# A nanobody against SecB: recognition around a helical glutamate

A glutamate on a helix of SecB, a protein-export chaperone, places a negative charge just one turn from a nonpolar patch of proline and isoleucine. This case follows a nanobody as it is varied against that mixed surface, on SecB from Alphaproteobacteria. Every structure and outcome here is computed, so each verdict reflects a modelled interface and not an experiment.

Target sequence: MSDDPDMQTDNATNISGADTSEDAGPFLIIAQYIKDLSFENPRGMEALSAIQQNPDVSVDVRTNAQPLGEDGLFEVSVFIRAEATLEDVPVFIVELTYSGIVQVSGVQEEEVKPIVLIEGPRHLFPFARAIVSNAVRDGGFPPLMINPIDFSALFIEQHVDSDGSDI

Starting nanobody: QVQLVESGGGLVQAGGSLRLSCAASGSISGIISMGWYRQAPGKQRELVAAIYSFGYILYADSVKGRFTLSRDNAKNTVYLQMNSLKPEDTAVYYCNVLLRGRYWGQGTQVTVSS

Here is the predicted structure of the unmutated complex.
């Protein structure tokens, strides 16, 4: 198979691209997709004038993972809700659920939760934030730039809380 | 090839402390986690603590609050500070690195006497 006696790096043949899963390691994103996206401008024309009044924007980000019935497969989701308000009146609302199919292999049972709920969202988030930004721009507003997120901290806040409850 | 060099085991009285060290070298680009497992006689090897490249540290419930894992990224070295040791902590402690697969150290004996 390999002529190199110390071969852990065997195989230029791994570069064929046909079998990249053998080099993937313990974490692989197989697919990504918008699961749900909504944009609302409830005030229409009135909201267009609100742009110049510098509305307040709040952003809420949540993460979730669901097992898919196969060993090591999960649907990981990043939920983003962004709401712009002017004096407590909504200017626009955007909600996105952005999801990916994650394969986890070669890890212990207790390692699965932090991997799927930290590493998964961390890789999905750049795409999710771009989709939200584009939706806001297409809605006629300046693009929304969501700040970077510490997904380890978010995991502790949302999934390791108080009771040691399940995700 | 991945090489793991462990140190710091030994014999200690209950309530005492030990510090384990593990340095990783060789083909170690892309380490996902570094940490420690342990195996007591007649028992399965179990996770003690692991530190992940994304910043999370996982501890076994039996060691939370007593053991502290830390990592020197420049040296690819992890340290396990073990405080308030109990006889139940007696085991061979194995350094572990997760990369494309799992790599194991040779093990270091920790013995906690009552």
């Amino acid at each position: 198979m390999s002529d190199d006696p110390d071969m852990q790096t065997d195989n230029a043949t791994n570069i064929s691209g046909a079998d990249t899963s053998e080099d993937a390691g313990p974490f692989l994103i197989i697919a990504q997709y918008i699961k749900d996206l909504s944009f609302e401008n409830p005030r229409g024309m009135e909201a267009l004038s609100a742009i110049q009044q510098n509305p307040d924007v709040s952003v809420d980000v949540r993460t979730n993972a669901q097992p898919l019935g196969e060993d090591g497969l999960f649907e990981v989701s990043v939920f983003i809700r962004a709401e712009a308000t002017l004096e407590d009146v909504p200017v626009f609302i955007v909600e996105l659920t952005y999801s990916g199919i994650v394969q986890v292999s070669g890890v212990q049972e207790e390692e699965v939760k932090p991997i799927v709920l930290i590493e998964g969202p961390r890789h999905l988030f750049p795409f999710a934030r771009a989709i939200v930004s584009n939706a806001v721009r297409d809605g006629g507003f300046p693009p929304l730039m969501i700040n970077p997120i510490d997904f380890s901290a978010l995991f502790i806040e949302q999934h390791v809380d108080s009771d040691g409850s399940d995700i | 090839q991945v090489q793991l060099v462990e140190s710091g085991g030994g014999l200690v009285q209950a309530g005492g402390s030990l510090r384990l060290s593990c340095a990783a070298s060789g083909s170690i680009s892309g380490i996902i986690s570094m940490g420690w497992y342990r195996q007591a006689p007649g028992k399965q090897r179990e996770l003690v603590a692991a530190i992940y490249s994304f910043g999370y540290i996982l501890y076994a419930d039996s060691v939370k609050g007593r053991f502290t894992l830390s990592r020197d990224n420049a040296k690819n070295t992890v340290y396990l500070q073990m405080n308030s040791l109990k006889p139940e902590d007696t085991a061979v402690y194995y350094c572990n690195v997760l990369l494309r697969g799992r790599y194991w150290g040779q093990g270091t004996q920790v013995t906690v006497s009552s």

Residues are numbered sequentially along each chain, not by an antibody scheme. In the starting model, the glutamate, SecB E111, accepts a hydrogen bond from the nanobody's Y52 and forms a salt bridge with its R102. The nanobody's CDR2 lies against helical parts of the target, CDR1 and CDR3 meet SecB P26, and framework residues Y37 and L47 rest on SecB Q108 and E110. Each trial alters the current lead, initially the starting nanobody, and is judged against it.

## 1. F54S/Y56S

With the CDR2 substitutions F54S/Y56S, the nanobody is expected to be a weaker binder. In the current lead, F54 lies against SecB I115, I118 and E119, and its backbone forms a hydrogen bond with SecB S152. Its neighbor Y56 covers SecB P114, I118, F155 and I156.

Serine is too short and polar to replace an aromatic ring on such a hydrophobic surface, and the model finds no reliable placement for the variant. Lost nonpolar packing is the likely cause, although the cost cannot be divided between the two positions.

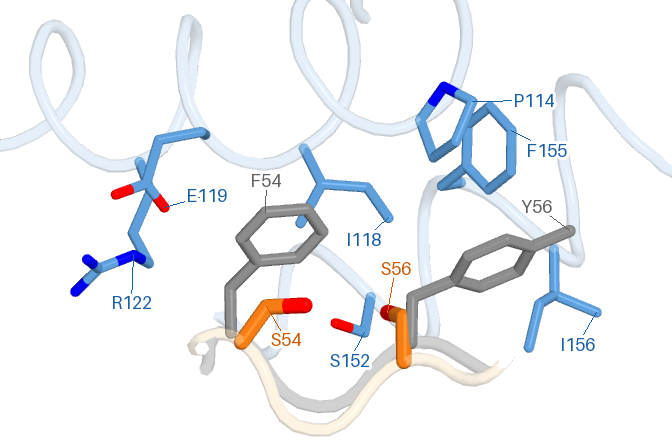
F54S/Y56S near SecB P114, I118, E119, S152, F155 and I156, with old side chains in gray, new ones in orange and target residues in blue. These views use one predicted model apiece and draw its polar contacts as dashes; a bond that most other predictions lack is treated as absent in the text.

## 2. L98H

L98H, in CDR3, is predicted to be damaging. The original leucine rests against SecB P26, a loop residue whose ring offers a small nonpolar surface. Histidine is flat and more polar, and usually needs hydrogen-bond partners when buried, so it plausibly suits this spot less well. The variant's docking is too uncertain to show what the histidine touches, and L98 stays.

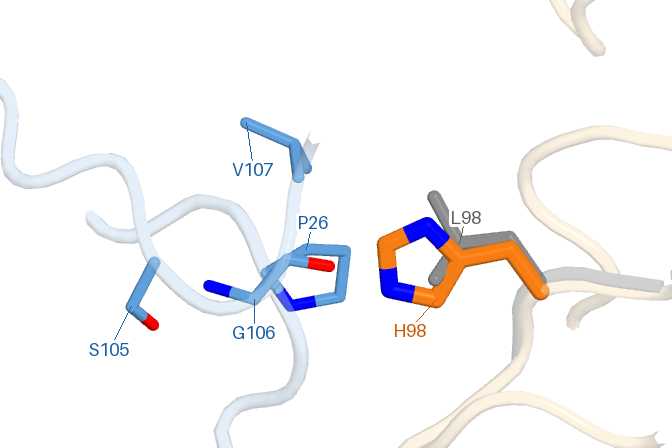
L98H beside SecB P26, S105, G106 and V107.

## 3. L58A/L98P

Predicted affinity is lower for L58A/L98P. In the current lead, L58 of CDR2 lies along SecB E110 and E111, while L98 meets SecB P26. A leucine beside glutamates is reasonable chemistry, because their side chains have nonpolar carbons ahead of the charged tip.

Alanine would cover less of that surface, and proline could distort the CDR3 backbone. Either might explain the result, but no dependable model of the complex emerges to distinguish them.

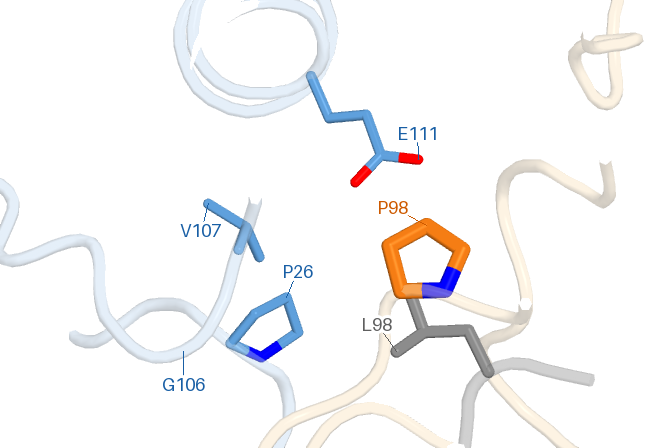
The L98P substitution with SecB P26, G106, V107 and E111.

## 4. Y52W

The Y52W variant is less likely to bind, by the model. The tyrosine in CDR2 serves both characters of the site, forming a hydrogen bond with SecB E111 while packing against that residue and SecB I115. Tryptophan is also aromatic and can donate a hydrogen bond, but it is wider and its donor points elsewhere. The variant has no well-defined binding mode, which suggests that aromatic character alone is not enough.

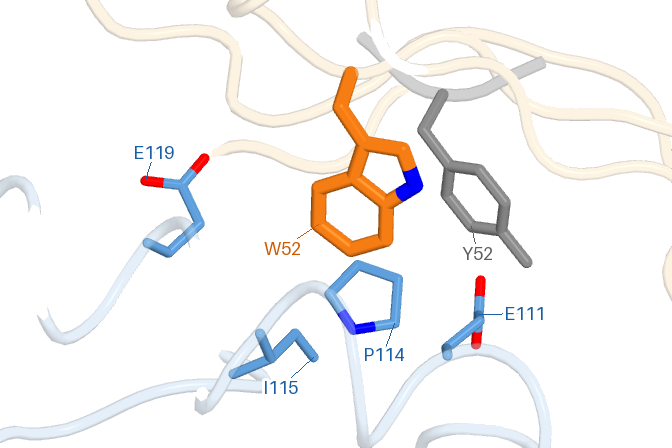
Y52W among SecB E111, P114, I115 and E119.

## 5. Y52G

Y52G is expected to give a weaker binder. Glycine removes both the ring that meets SecB I115 and the hydroxyl available to SecB E111, and the model cannot settle on a complex. Since a larger side chain and no side chain both fare worse, the likely requirement is tyrosine's particular combination of shape and donor position. The starting nanobody remains the current lead.

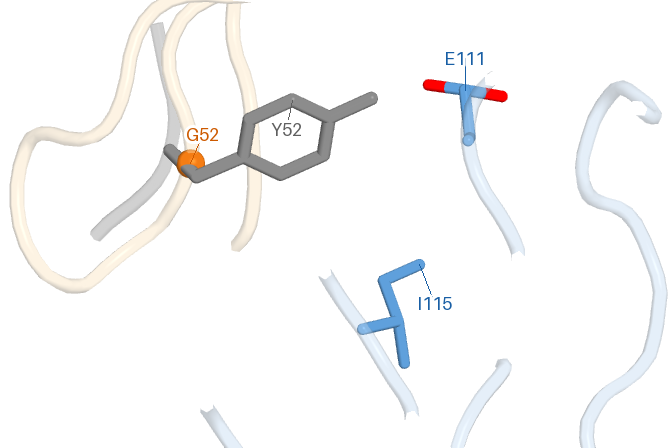
Y52G opposite SecB E111 and I115.

## 6. L98W/R100E

The CDR3 pair L98W/R100E is predicted to be damaging. In the current lead, R100 forms a salt bridge with SecB D23 and a hydrogen bond to its backbone. Glutamate would set like charges against each other there, while tryptophan adds considerable bulk where L98 meets SecB P26. Both are plausible liabilities, but they arrive together and the variant's position on the target is unresolved, so neither can be singled out.

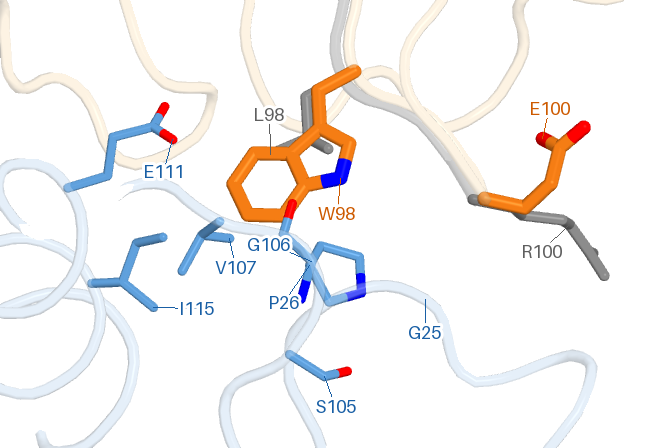
L98W/R100E with SecB G25, P26, G106, V107, E111 and I115.

## 7. R102T

R102T, in CDR3, is predicted to be advantageous. The arginine's salt bridge to SecB E111 disappears, the nanobody shifts on the target, and the threonine forms a hydrogen bond with the backbone of SecB G106.

An exposed salt bridge can be worth less than it appears, since water competes for both charges and a long side chain must be held still. The shorter residue may allow a better overall fit, though the contacts do not establish this. The R102T variant becomes the current lead.

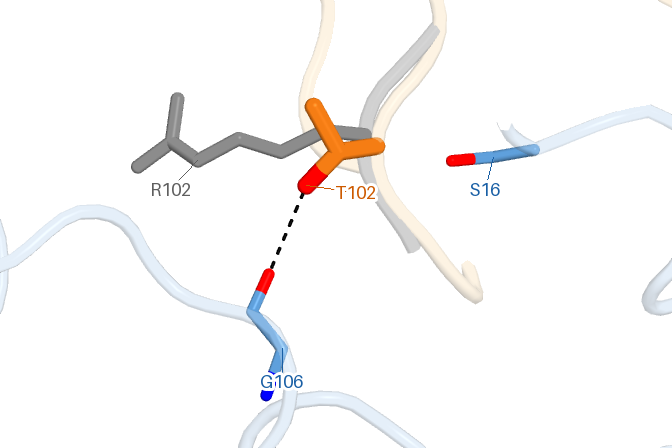
R102T with SecB S16 and G106.

## 8. G55S

Predicted affinity is much higher with G55S. The glycine in CDR2 only grazes SecB S152. Serine engages that residue through both backbone and side-chain hydrogen bonds, and also bonds to the backbone of SecB A153. A small hydroxyl appears well suited to this polar spot beside the hydrophobic patch.

The nanobody shifts again, bringing its I32 against SecB E119, its Y52 against SecB P114 and its Y56 against SecB V160. Meanwhile, its F54 leaves SecB I118 and E119, and its T102 loses the bond to SecB G106. The gain probably reflects both the new hydrogen bonds and the repacking. G55S joins R102T in the current lead.

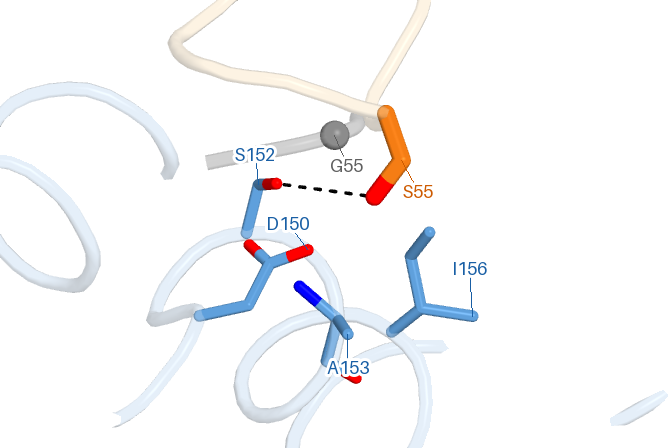
G55S beside SecB D150, S152, A153 and I156.

## 9. S53T/L98F

By the model, S53T/L98F is less likely to bind. Position 53 in CDR2 makes only glancing contact, with SecB I118, D150 and S152 as serine and with SecB I118, E119, R122 and S152 as threonine. The phenylalanine at 98 keeps the contact with SecB P26 and extends to V107 and I115. In the shifted complex, the nanobody's R100 also gains a main-chain hydrogen bond with SecB G25.

These added contacts do not explain the decline, and either substitution could be responsible. Neither is kept.

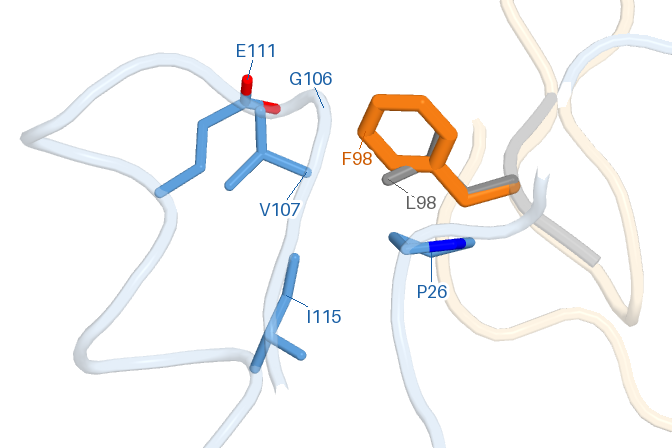
The L98F substitution among SecB P26, G106, V107, E111 and I115.

## 10. F54I/S55G

The F54I/S55G variant is expected to be a much weaker binder. In the current lead, F54 rests on SecB D150 and bonds through its backbone to SecB S152. After the substitutions the nanobody moves, and isoleucine makes no consistent contact with the target. Glycine at 55 gives up the hydrogen bonds to SecB S152 and A153.

Reversing the substitution from trial 8 probably accounts for at least part of the loss. The separate effect of isoleucine is unknown.

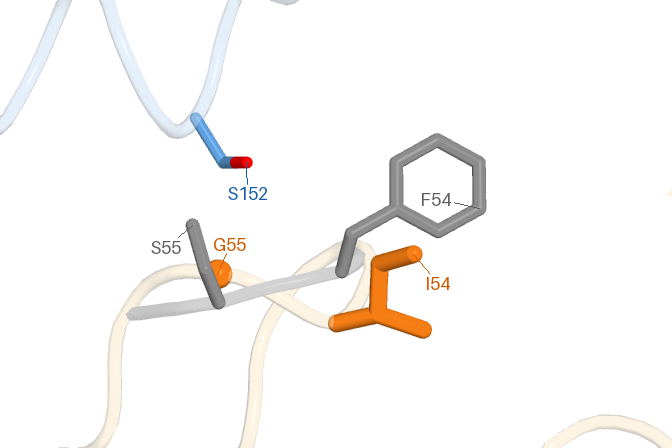
F54I/S55G next to SecB S152.

## 11. S53G/G101A

S53G/G101A makes binding more likely, by the model. Glycine at 53 still lies lightly against SecB I118 and S152, though no longer D150. In CDR3, alanine at 101 brushes SecB G25 and P26, just as the glycine did.

The contacts offer little explanation. Glycine may relax the CDR2 turn, or alanine may steady CDR3, but neither substitution is tested alone. Both pass into the current lead.

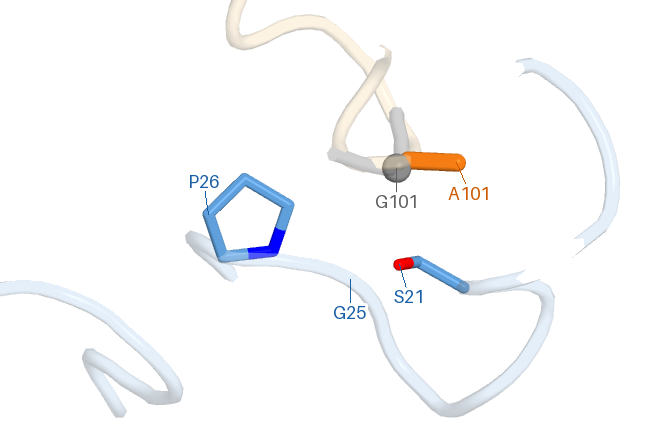
The G101A substitution near SecB S21, G25 and P26.

## 12. Y103M

Y103M, at the end of CDR3, is predicted to be severely damaging. The tyrosine only skims SecB A18, and methionine has no lasting contact with the target. Elsewhere, the nanobody's L47 loses its packing against SecB E111, while its S55 regains a bond to the backbone of SecB A153 that the current lead lacks.

These modest changes hardly account for so large an effect. The ring may support CDR3 within the nanobody itself, a role that target contacts would not reveal. Y103 is retained.

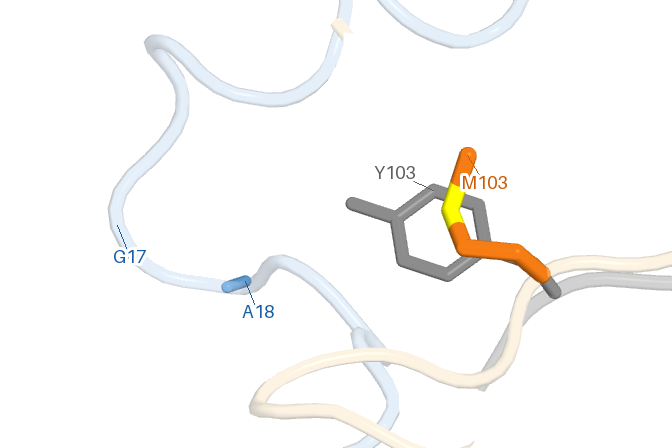
Y103M near SecB G17 and A18.

## 13. I28L/T102N

I28L/T102N is predicted to be tolerated, with essentially no change. Position 28 in CDR1 stays out of regular contact with the target as either residue. In the current lead, T102 sits loosely near SecB G17, A18 and P26. Asparagine forms a hydrogen bond with the backbone of SecB G106 as the nanobody shifts, but the pair brings no net benefit and is not adopted.

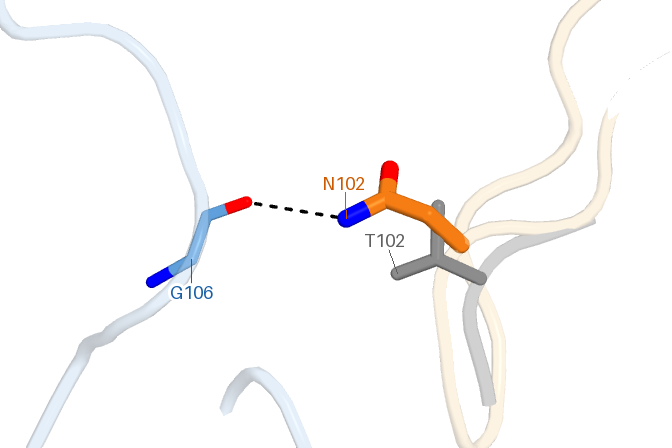
The T102N substitution beside SecB G106.

## 14. T102N

With T102N alone, predicted affinity is about the same. The nanobody again shifts, and asparagine again bonds to the backbone of SecB G106. This makes it unlikely that I28L was masking a gain. It also suggests that the bond itself is worth little, and that trial 7 may have owed more to removing arginine. The current lead keeps T102.

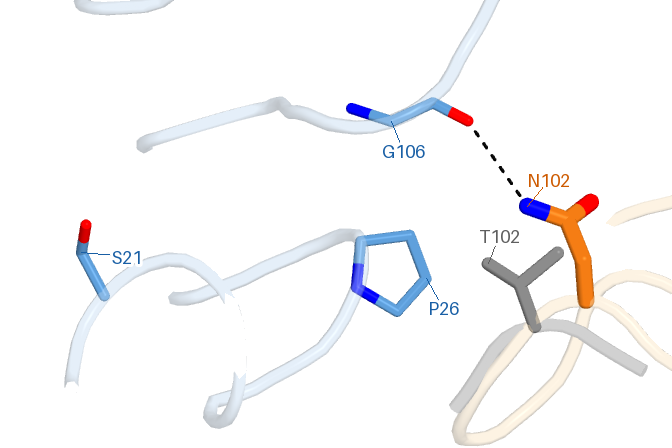
T102N with SecB S21, P26 and G106.

## 15. L58V

Shortening the CDR2 leucine with L58V is expected to weaken binding. Leucine spans SecB E110 and E111, whereas valine reaches only E110. The nanobody shifts, and its framework residue R45 loses a backbone hydrogen bond to SecB Q108. Side-chain reach therefore seems to matter here, an inference consistent with the alanine variant in trial 3. L58 stays.

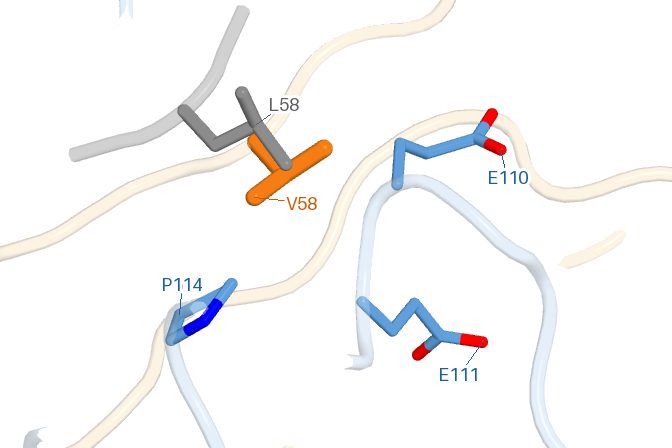
L58V against SecB E110, E111 and P114.

## The resulting design

The best design is that of trial 11, carrying S53G/G55S/G101A/R102T. Its interface is modelled with confidence, and it is expected to be a much stronger binder than the starting nanobody.

Final sequence: QVQLVESGGGLVQAGGSLRLSCAASGSISGIISMGWYRQAPGKQRELVAAIYGFSYILYADSVKGRFTLSRDNAKNTVYLQMNSLKPEDTAVYYCNVLLRATYWGQGTQVTVSS

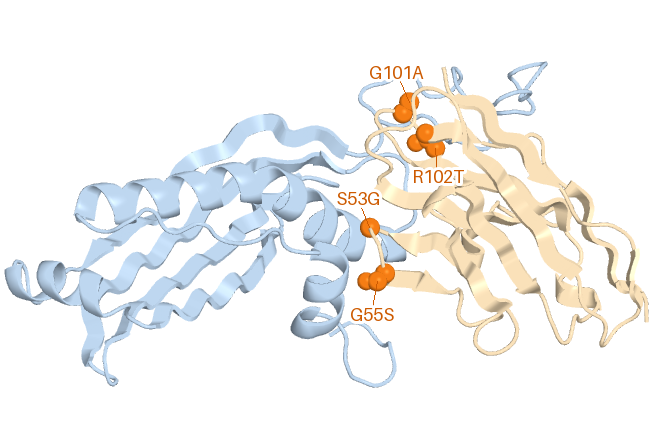
The whole final complex, with SecB in pale blue, the nanobody in pale orange and side chains that differ from the start as orange spheres.

## What SecB asks of a binder

The predictions favor an interface centered on CDR2. They call for tyrosine at 52, bonding to SecB E111 and covering P114 and I115, and serine at 55, bonding to SecB S152. Aromatic residues at 54 and 56 are favored on the evidence of paired substitutions, with F54 on SecB D150 and Y56 spread over the target's P114, I118, F155, I156 and V160. Leucine suits position 58, along SecB E110 and E111, and position 98, on SecB P26. The nanobody's I32, Y37, R45 and L47 add supporting contacts, though none is varied.

The model also prefers threonine or asparagine to arginine at 102, glycine at 53 together with alanine at 101, and tyrosine at 103 despite its slight contact. It argues against enlarging or removing the ring at 52, stripping the rings from 54 and 56, returning 55 to glycine, shortening 58, or placing histidine at 98 or methionine at 103. An extra salt bridge or hydrogen bond does not by itself ensure higher predicted affinity.